Our target is the serine/threonine phosphatase Stp from Actinomyces. The site is a helical patch near its C-terminal end, where small hydrophobic side chains and a loop phenylalanine lie between charged residues.

The target sequence: MTDAAWAGVAHRAGGQAQDDAAQGADQMAGEYPGAMTHPTVVGAATDVGRLRTVNEDGCIAISPVFIVVDGMGGHAAGQAASRAAIEALHSLVGVPITSIDQVVDAVAAAQAAIVSIPSHAAFLPGATVAGAVIAELPDPDPLQPPQSTWLVFNIGDARVYLLRYNILSQITRDHSQVQVLIDSGELTAQQARRDPRRNVVTRALGGGIADTAIPDLYTLAVEPGDRLLVCSDGLSDELDDEALATILAAGFPAQRTAELLVAASLEEGGHDNTTALVVDVPLPEHR

We start from this 83-residue minibinder: MSAEEELERFLVRLFKNLSPKVIIVFLKHLGEAAESPQAKAFYRRYGTTPKEFLEKLEKFAKKHPGNKEKYQEAIEVFKKVLK

A model of the two together, with the target as the first chain:
């Protein structure tokens, strides 16, 4: 009962994955068992959607690394960007994550990889990224062991949510024009969902957007029972937070939950490429 | 709280928070893979079986008559999938 066979080297963990060749998504998967104090179970699903012909999303779902990249700049440009970003971000896989700088450096490498793709006015490879890793960060008290920490990051409007204590919270802050308007008080979150500017990002990797490639970063202690969602905007554009929370809290395992989220997005319109990673930190056994 | 009470609260949230189209997807997904370990875990969590769950859905829909049009297609899809 694991979801890891396609999502990672999983060592025969047996999870089912979407057929990325048929859906066009670029995914990397595997599990790196020696690096974690909190085992995880990951589910992943991706779909090109009902209107697009190419899936420009990419992901890494190899515990303890969970990243979604949403490629942009036109079909071929978006795929090139997402593949370049995923390849660069793969440097986080298979090594212990013990500092924030490892994530910052990997994101900088993703930016450099995208910027090095030949571009012109009609071909501007770009991408948004949202991700989480379980890092073992040093405790301020050197006598304490390192703390298992969700190290969450983003550039753009892909998102990371946390379901904890049966409450869904968005951890990341969107880099979008409507988020600026929400922050200023000009729009409510509900109004922003309908605003014609809702898909305008203010930061991205590449894409001709002026950006520093330094991601927003968030840390919080890992707790048993946590459920994370890492998703592209194709999911969150179709399903509001109440719908997301209802599906996430329904009691299905991570892989089935990811599949249901993507299927639900398709039923709401499927206007864009849609990717969902659902990550569980299991409760400890009763002993 | 009992498994039956937990299921009732789940159904309230399901029908409140999801569109009819999404409820159809949810129920179809739950029924098509009824023998999967994942679906068995769902039914076990609520102390029910696919057939009993259908009966509870039908009872829930009658108890909440303002929702008849919203839920009838979803329940029929689930019933069909169980055959």
């Amino acid at each position: 009962m694991t979801d890891a066979a396609w999502a990672g080297v999983a060592h025969r963990a047996g999870g089912q994955a979407q057929d990325d060749a048929a859906q066009g998504a670029d995914q990397m998967a595997g599990e790196y068992p020696g690096a974690m104090t909190h085992p995880t179970v990951v589910g992943a699903a991706t779909d090109v959607g009902r209107l697009r012909t190419v899936n420009e999303d990419g992901c890494i779902a190899i515990s303890p690394v969970f990243i979604v990249v949403d490629g942009m700049g036109g079909h071929a440009a978006g795929q090139a960007a997402s593949r370049a970003a995923i390849e660069a971000l793969h440097s986080l896989v298979g090594v212990p994550i013990t500092s924030i700088d490892q994530v910052v450096d990997a994101v900088a490498a993703a930016q450099a990889a995208i910027v090095s793709i030949p571009s012109h006015a009609a071909f501007l490879p770009g991408a948004t990224v949202a991700g989480a890793v379980i890092a073992e960060l040093p405790d301020p008290d050197p006598l304490q062991p390192p703390q298992s920490t969700w190290l969450v990051f983003n550039i753009g409007d892909a998102r990371v949510y946390l379901l904890r204590y049966n409450i869904l919270s968005q951890i990341t802050r969107d880099h979008s024009q409507v988020q600026v308007l929400i922050d200023s008080g000009e729009l409510t979150a509900q109004q922003a969902r309908r605003d014609p500017r809702r898909n305008v990002v203010t930061r991205a990797l590449g894409g001709g957007i002026a950006d520093t490639a330094i991601p927003d970063l968030y840390t919080l202690a890992v707790e048993p029972g946590d459920r994370l969602l890492v998703c592209s905007d194709g999911l969150s554009d179709e399903l509001d937070d109440e719908a997301l929370a209802t599906i996430l809290a329904a009691g299905f395992p991570a892989q089935r939950t990811a599949e249901l989220l993507v299927a639900a997005s398709l039923e709401e319109g499927g206007h864009d490429n849609t990717t969902a990673l659902v990550v569980d930190v299991p409760l400890p056994e009763h002993r | 709280m009992s498994a039956e009470e937990e299921l009732e609260r789940f159904l309230v949230r399901l029908f409140k928070n999801l569109s009819p189209k999404v409820i159809i997807v949810f129920l179809k997904h739950l029924g098509e893979a009824a023998e999967s370990p994942q679906a068995k875990a769902f039914y076990r969590r609520y102390g029910t079986t696919p057939k009993e769950f259908l009966e509870k859905l039908e009872k829930f829909a009658k108890k909440h008559p303002g929702n008849k049009e919203k839920y009838q297609e979803a329940i029929e899809v689930f019933k069909k999938v169980l055959k």

Every structure and binding outcome here is computed rather than measured. Each variant is built on, and compared with, the best design so far, which we call the parent sequence.

## Variant 1

The H29F variant is predicted to bind more avidly than the parent sequence. In the binder's second helix, H29 hydrogen-bonds to target R256 and rests against it and L260. Phenylalanine keeps both neighbours, bonds to R256 through the backbone, and also reaches E259 and A263. A larger, nonpolar ring seems to cover this surface better. We carry H29F forward.

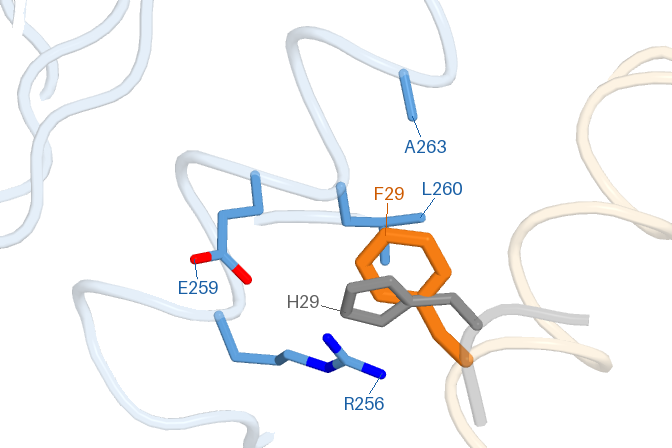
H29F beside target R256, E259, L260 and A263, with the old side chain gray, the new one orange and target residues blue. Only one of the repeated predictions is pictured each time, with dashes for its possible hydrogen bonds; the text goes by what most predictions agree on, which may be fewer bonds.

## Variant 2

According to the prediction, V25A+R45K binds far worse than the parent sequence. Binder V25, in helix 2, normally leans on target E267, while R45, in helix 3, bonds to the A249 backbone and touches G251. The variant finds no reliable placement, and this pair alone cannot tell us which edit is responsible. We keep neither.

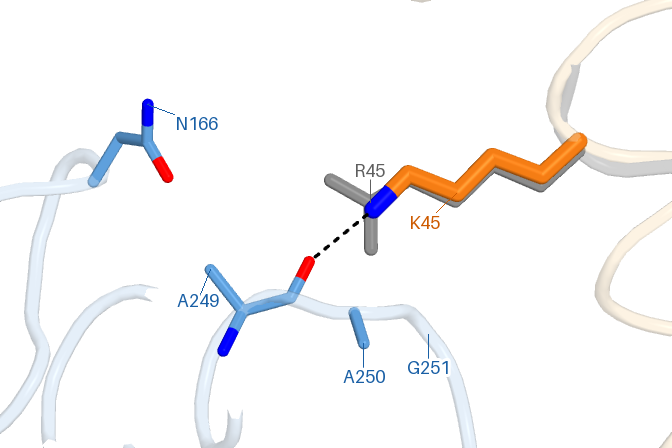
R45K with target N166, A249, A250 and G251.

## Variant 3

With K21H+F29V+Y46K in place, the modelled binder underperforms the parent sequence. Binder position 21 trades a hydrogen bond to the target's E267 backbone for simple packing. V29 reaches only R256, giving up E259, L260 and A263, and position 46 grazes the target either way. The shrunken contact at 29 is a plausible cause, though not an isolated one. The parent sequence stays.

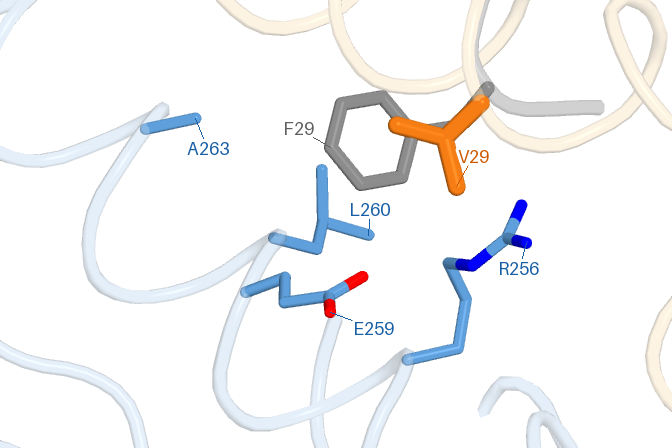
F29V with target R256, E259, L260 and A263.

## Variant 4

Next we assess L14Q, and predicted binding falls far below that of the parent sequence, with no dependable pose. Binder L14, in helix 1, only brushes target T246, so its contacts explain little. Perhaps leucine supports the binder's own hydrophobic core, which polar glutamine would disturb. We keep leucine.

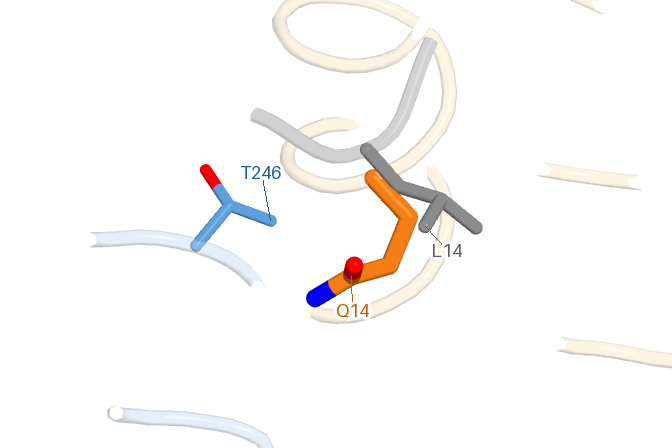
L14Q near target T246.

## Variant 5

R45K on its own is predicted to enhance affinity. The binder's lysine keeps the hydrogen bond to the target's A249 backbone and loses the G251 contact, which does not obviously explain a gain. But we now have reason to blame V25A for the collapse of variant 2: alanine may be too small there. R45K joins the parent sequence.

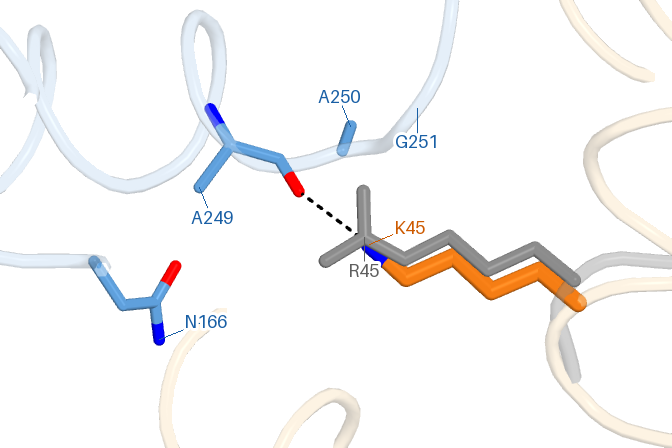
R45K alongside target N166, A249, A250 and G251.

## Variant 6

The F10L+A39F variant is expected to bind more tightly than the parent sequence. In binder helix 1, leucine touches target A250 just as phenylalanine does. In helix 3, F39 reaches target P253 and R256, where alanine has no lasting contact.

Elsewhere, binder V25 shifts from target A263 to L260, F42 meets A250, and Y46 bonds to the A250 backbone. The binder appears to settle differently, though this comparison cannot say which edit matters. Both go forward.

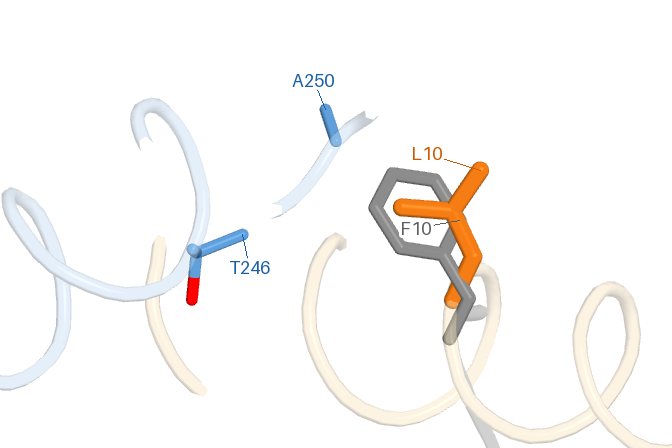
F10L with target T246 and A250.

## Variant 7

According to the prediction, F26K+F29W+L30R binds far worse than the parent sequence, and no convincing complex emerges. All three positions lie on binder helix 2. F26 covers target A250, F252 and L260, L30 meets F252, and F29 lies beside them. Two positive charges on this oily patch, close to target R256, are probably costly, although we cannot separate them from the bulkier tryptophan. We discard all three.

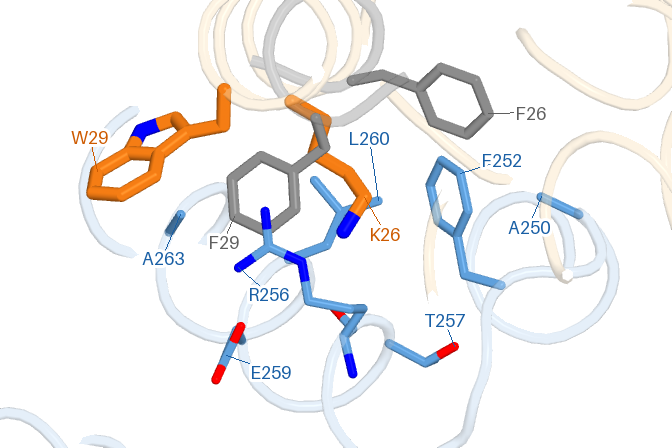
F29W and F26K, laid onto the earlier design's pose, with target A250, F252, R256, T257, E259, L260 and A263.

## Variant 8

With V25F+E32Q in place, the computed binding is far poorer than for the parent sequence. Binder F25 keeps target L260 but exchanges E267 for A263, while F29 loses A263. Position 32 has no persistent contact before or after. The new ring may crowd its neighbour, though E32Q could also contribute. The parent sequence is unchanged.

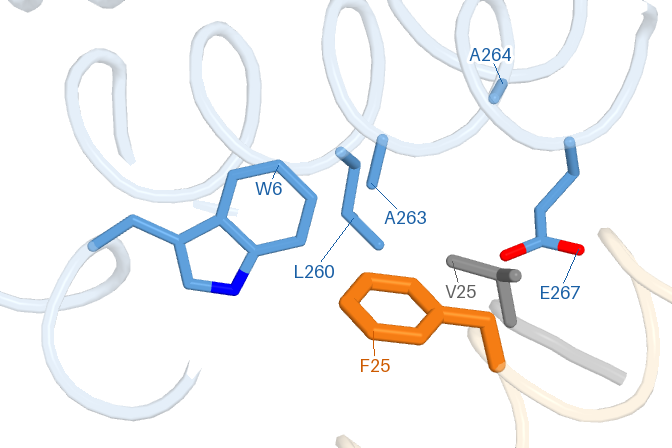
V25F with target W6, L260, A263, A264 and E267.

## Variant 9

We assess S19N+A41N, and the binder is expected to underperform the parent sequence. Asparagine at binder loop position 19 still hydrogen-bonds to target E268, and position 41 stays off the interface. Yet binder V22, V25 and F29 lose target E268, E267 and A263, respectively. Perhaps the longer side chain at 19 nudges helix 2 away. Neither edit is kept.

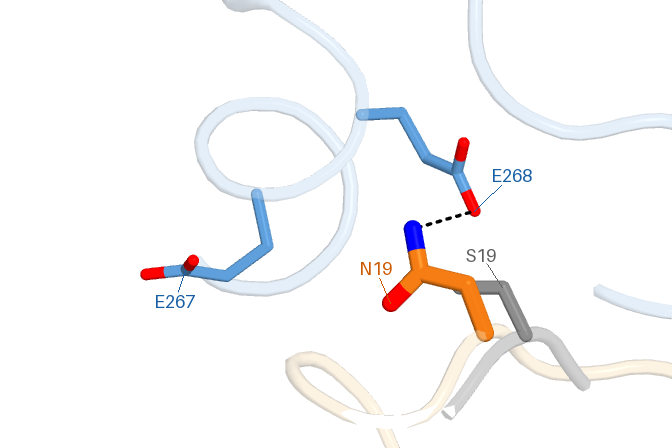
S19N with target E267 and E268.

## Variant 10

The reversion F39A comes out as affinity-neutral in the prediction. Binder position 39 gives up target P253 and R256, and V25 loses L260, at no evident cost. So the gain in variant 6 probably comes from F10L, even though F39 makes the more visible contacts. With nothing gained, we retain F39.

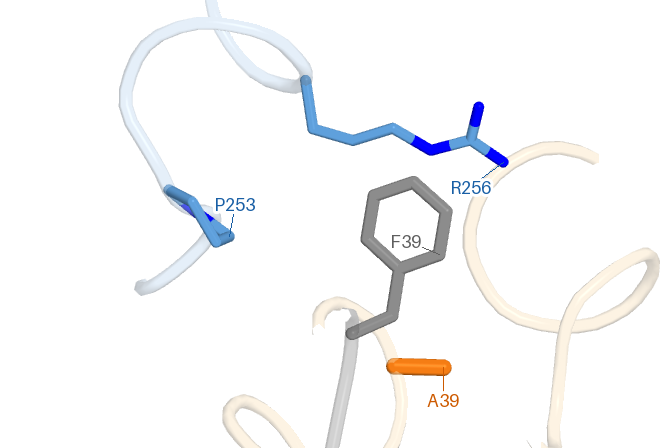
F39A with target P253 and R256.

## Variant 11

The I23A+L30A variant is predicted to bind more avidly than the parent sequence. Both edits trim binder helix 2. Position 23 has no regular target contact, and A30 now only skims target F252. Binder K45 gains target A250, while L10 loses it and F29 loses A263. These contacts do not explain the improvement, though smaller side chains might let the helices settle more comfortably. We carry both forward.

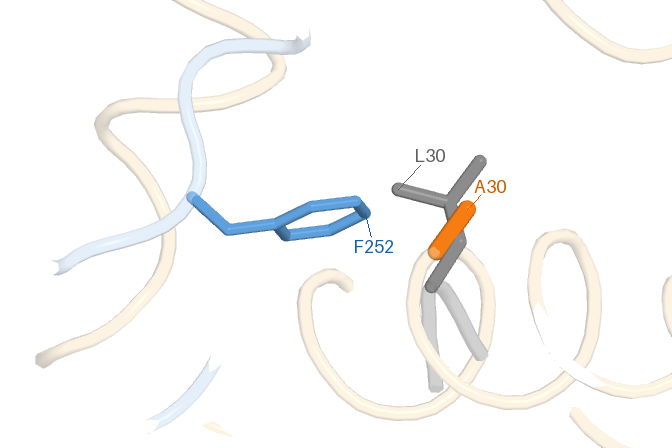
L30A beside target F252.

## Variant 12

According to the prediction, V25M binds worse than the parent sequence. The binder's methionine touches the same target residues as valine, L260, A263 and E267, and A30 even gains contact with F252. A long, flexible side chain may simply fit less snugly. Taken with the alanine and phenylalanine variants, this suggests a position tuned to valine's size, and valine stays.

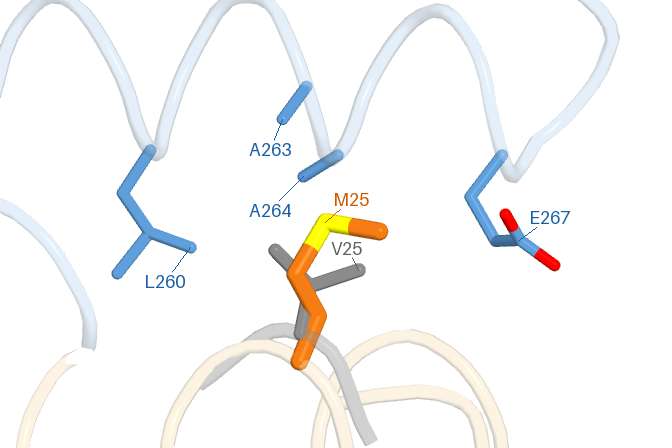
V25M with target L260, A263, A264 and E267.

## Variant 13

With R13A+Q38E in place, the modelled binder roughly matches the parent sequence. In binder helix 1, alanine touches target T246 as arginine does, so the long charged side chain looks dispensable. E38, in helix 3, just grazes target P253, and F29 loses a contact with F252. The parent sequence stands.

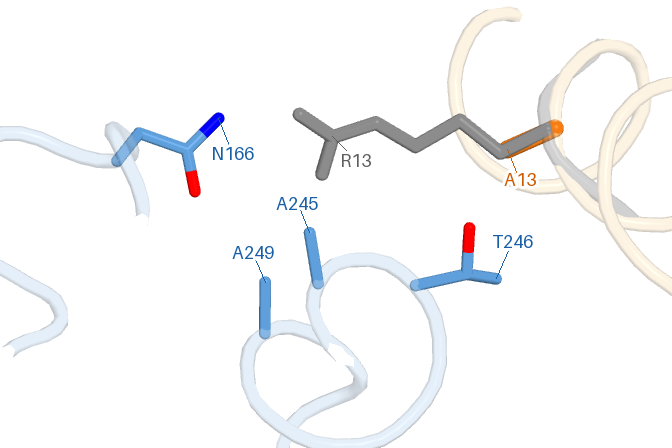
R13A with target N166, A245, T246 and A249.

## Variant 14

We assess R13A+Q38E+N67V, and the binder is predicted to outperform the parent sequence. Positions 13 and 38 behave as before, so the difference points to N67V, at least in their company. Binder position 67, in helix 5, makes no sustained target contact, and its effect is presumably indirect. Binder F29 exchanges target F252 for A263, and A30 settles against F252. All three edits are kept.

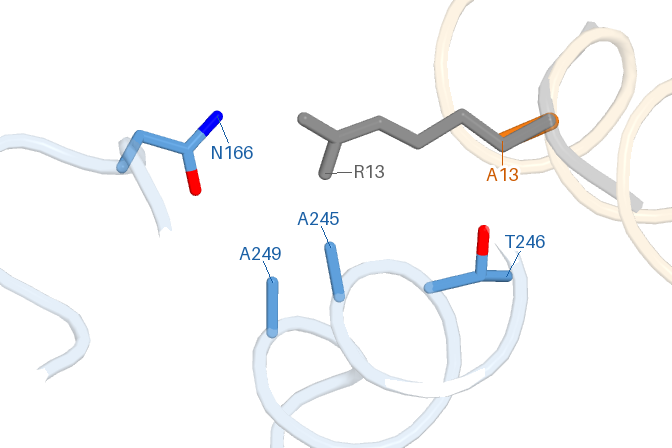
R13A, here in the triple variant, with target N166, A245, T246 and A249.

## The resulting design

Our best design carries F10L+R13A+I23A+H29F+L30A+Q38E+A39F+R45K+N67V. It is predicted to bind far better than the starting design, with a confidently modelled interface.

Its sequence: MSAEEELERLLVALFKNLSPKVAIVFLKFAGEAAESPEFKAFYRKYGTTPKEFLEKLEKFAKKHPGVKEKYQEAIEVFKKVLK

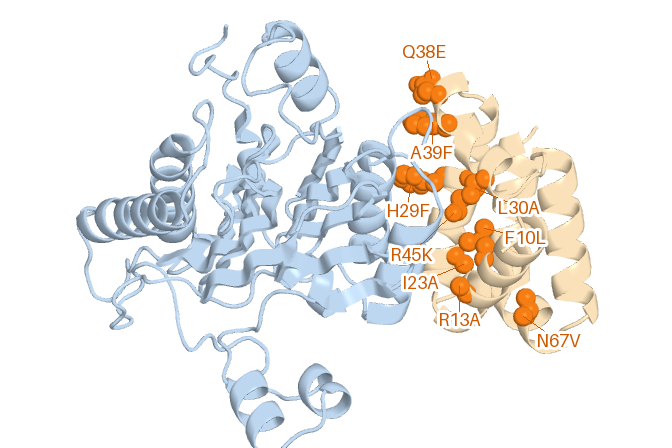
The final complex, with the target pale blue, the binder pale orange and side chains that differ from the start as orange spheres.

So what does this target want? The predictions favor a hydrophobic centre, with binder F26 over target A250, F252 and L260, F42 on A250 and F252, and L18 on A243, T246 and I247. They favor phenylalanine at binder position 29, compact valine at 25, and leucine at 10 and 14. Alanine suffices at 13 and 30, and the ring at 39 appears optional.

Around the rim, the models pair binder N17 with target T246, S19 with E268, and K21 and Y46 with the backbones of E267 and A250. At binder position 45, they prefer lysine to arginine.

They argue against resizing position 25, putting glutamine at 14 and, more tentatively, shrinking 29, lengthening 19 or placing positive charges at 26 and 30.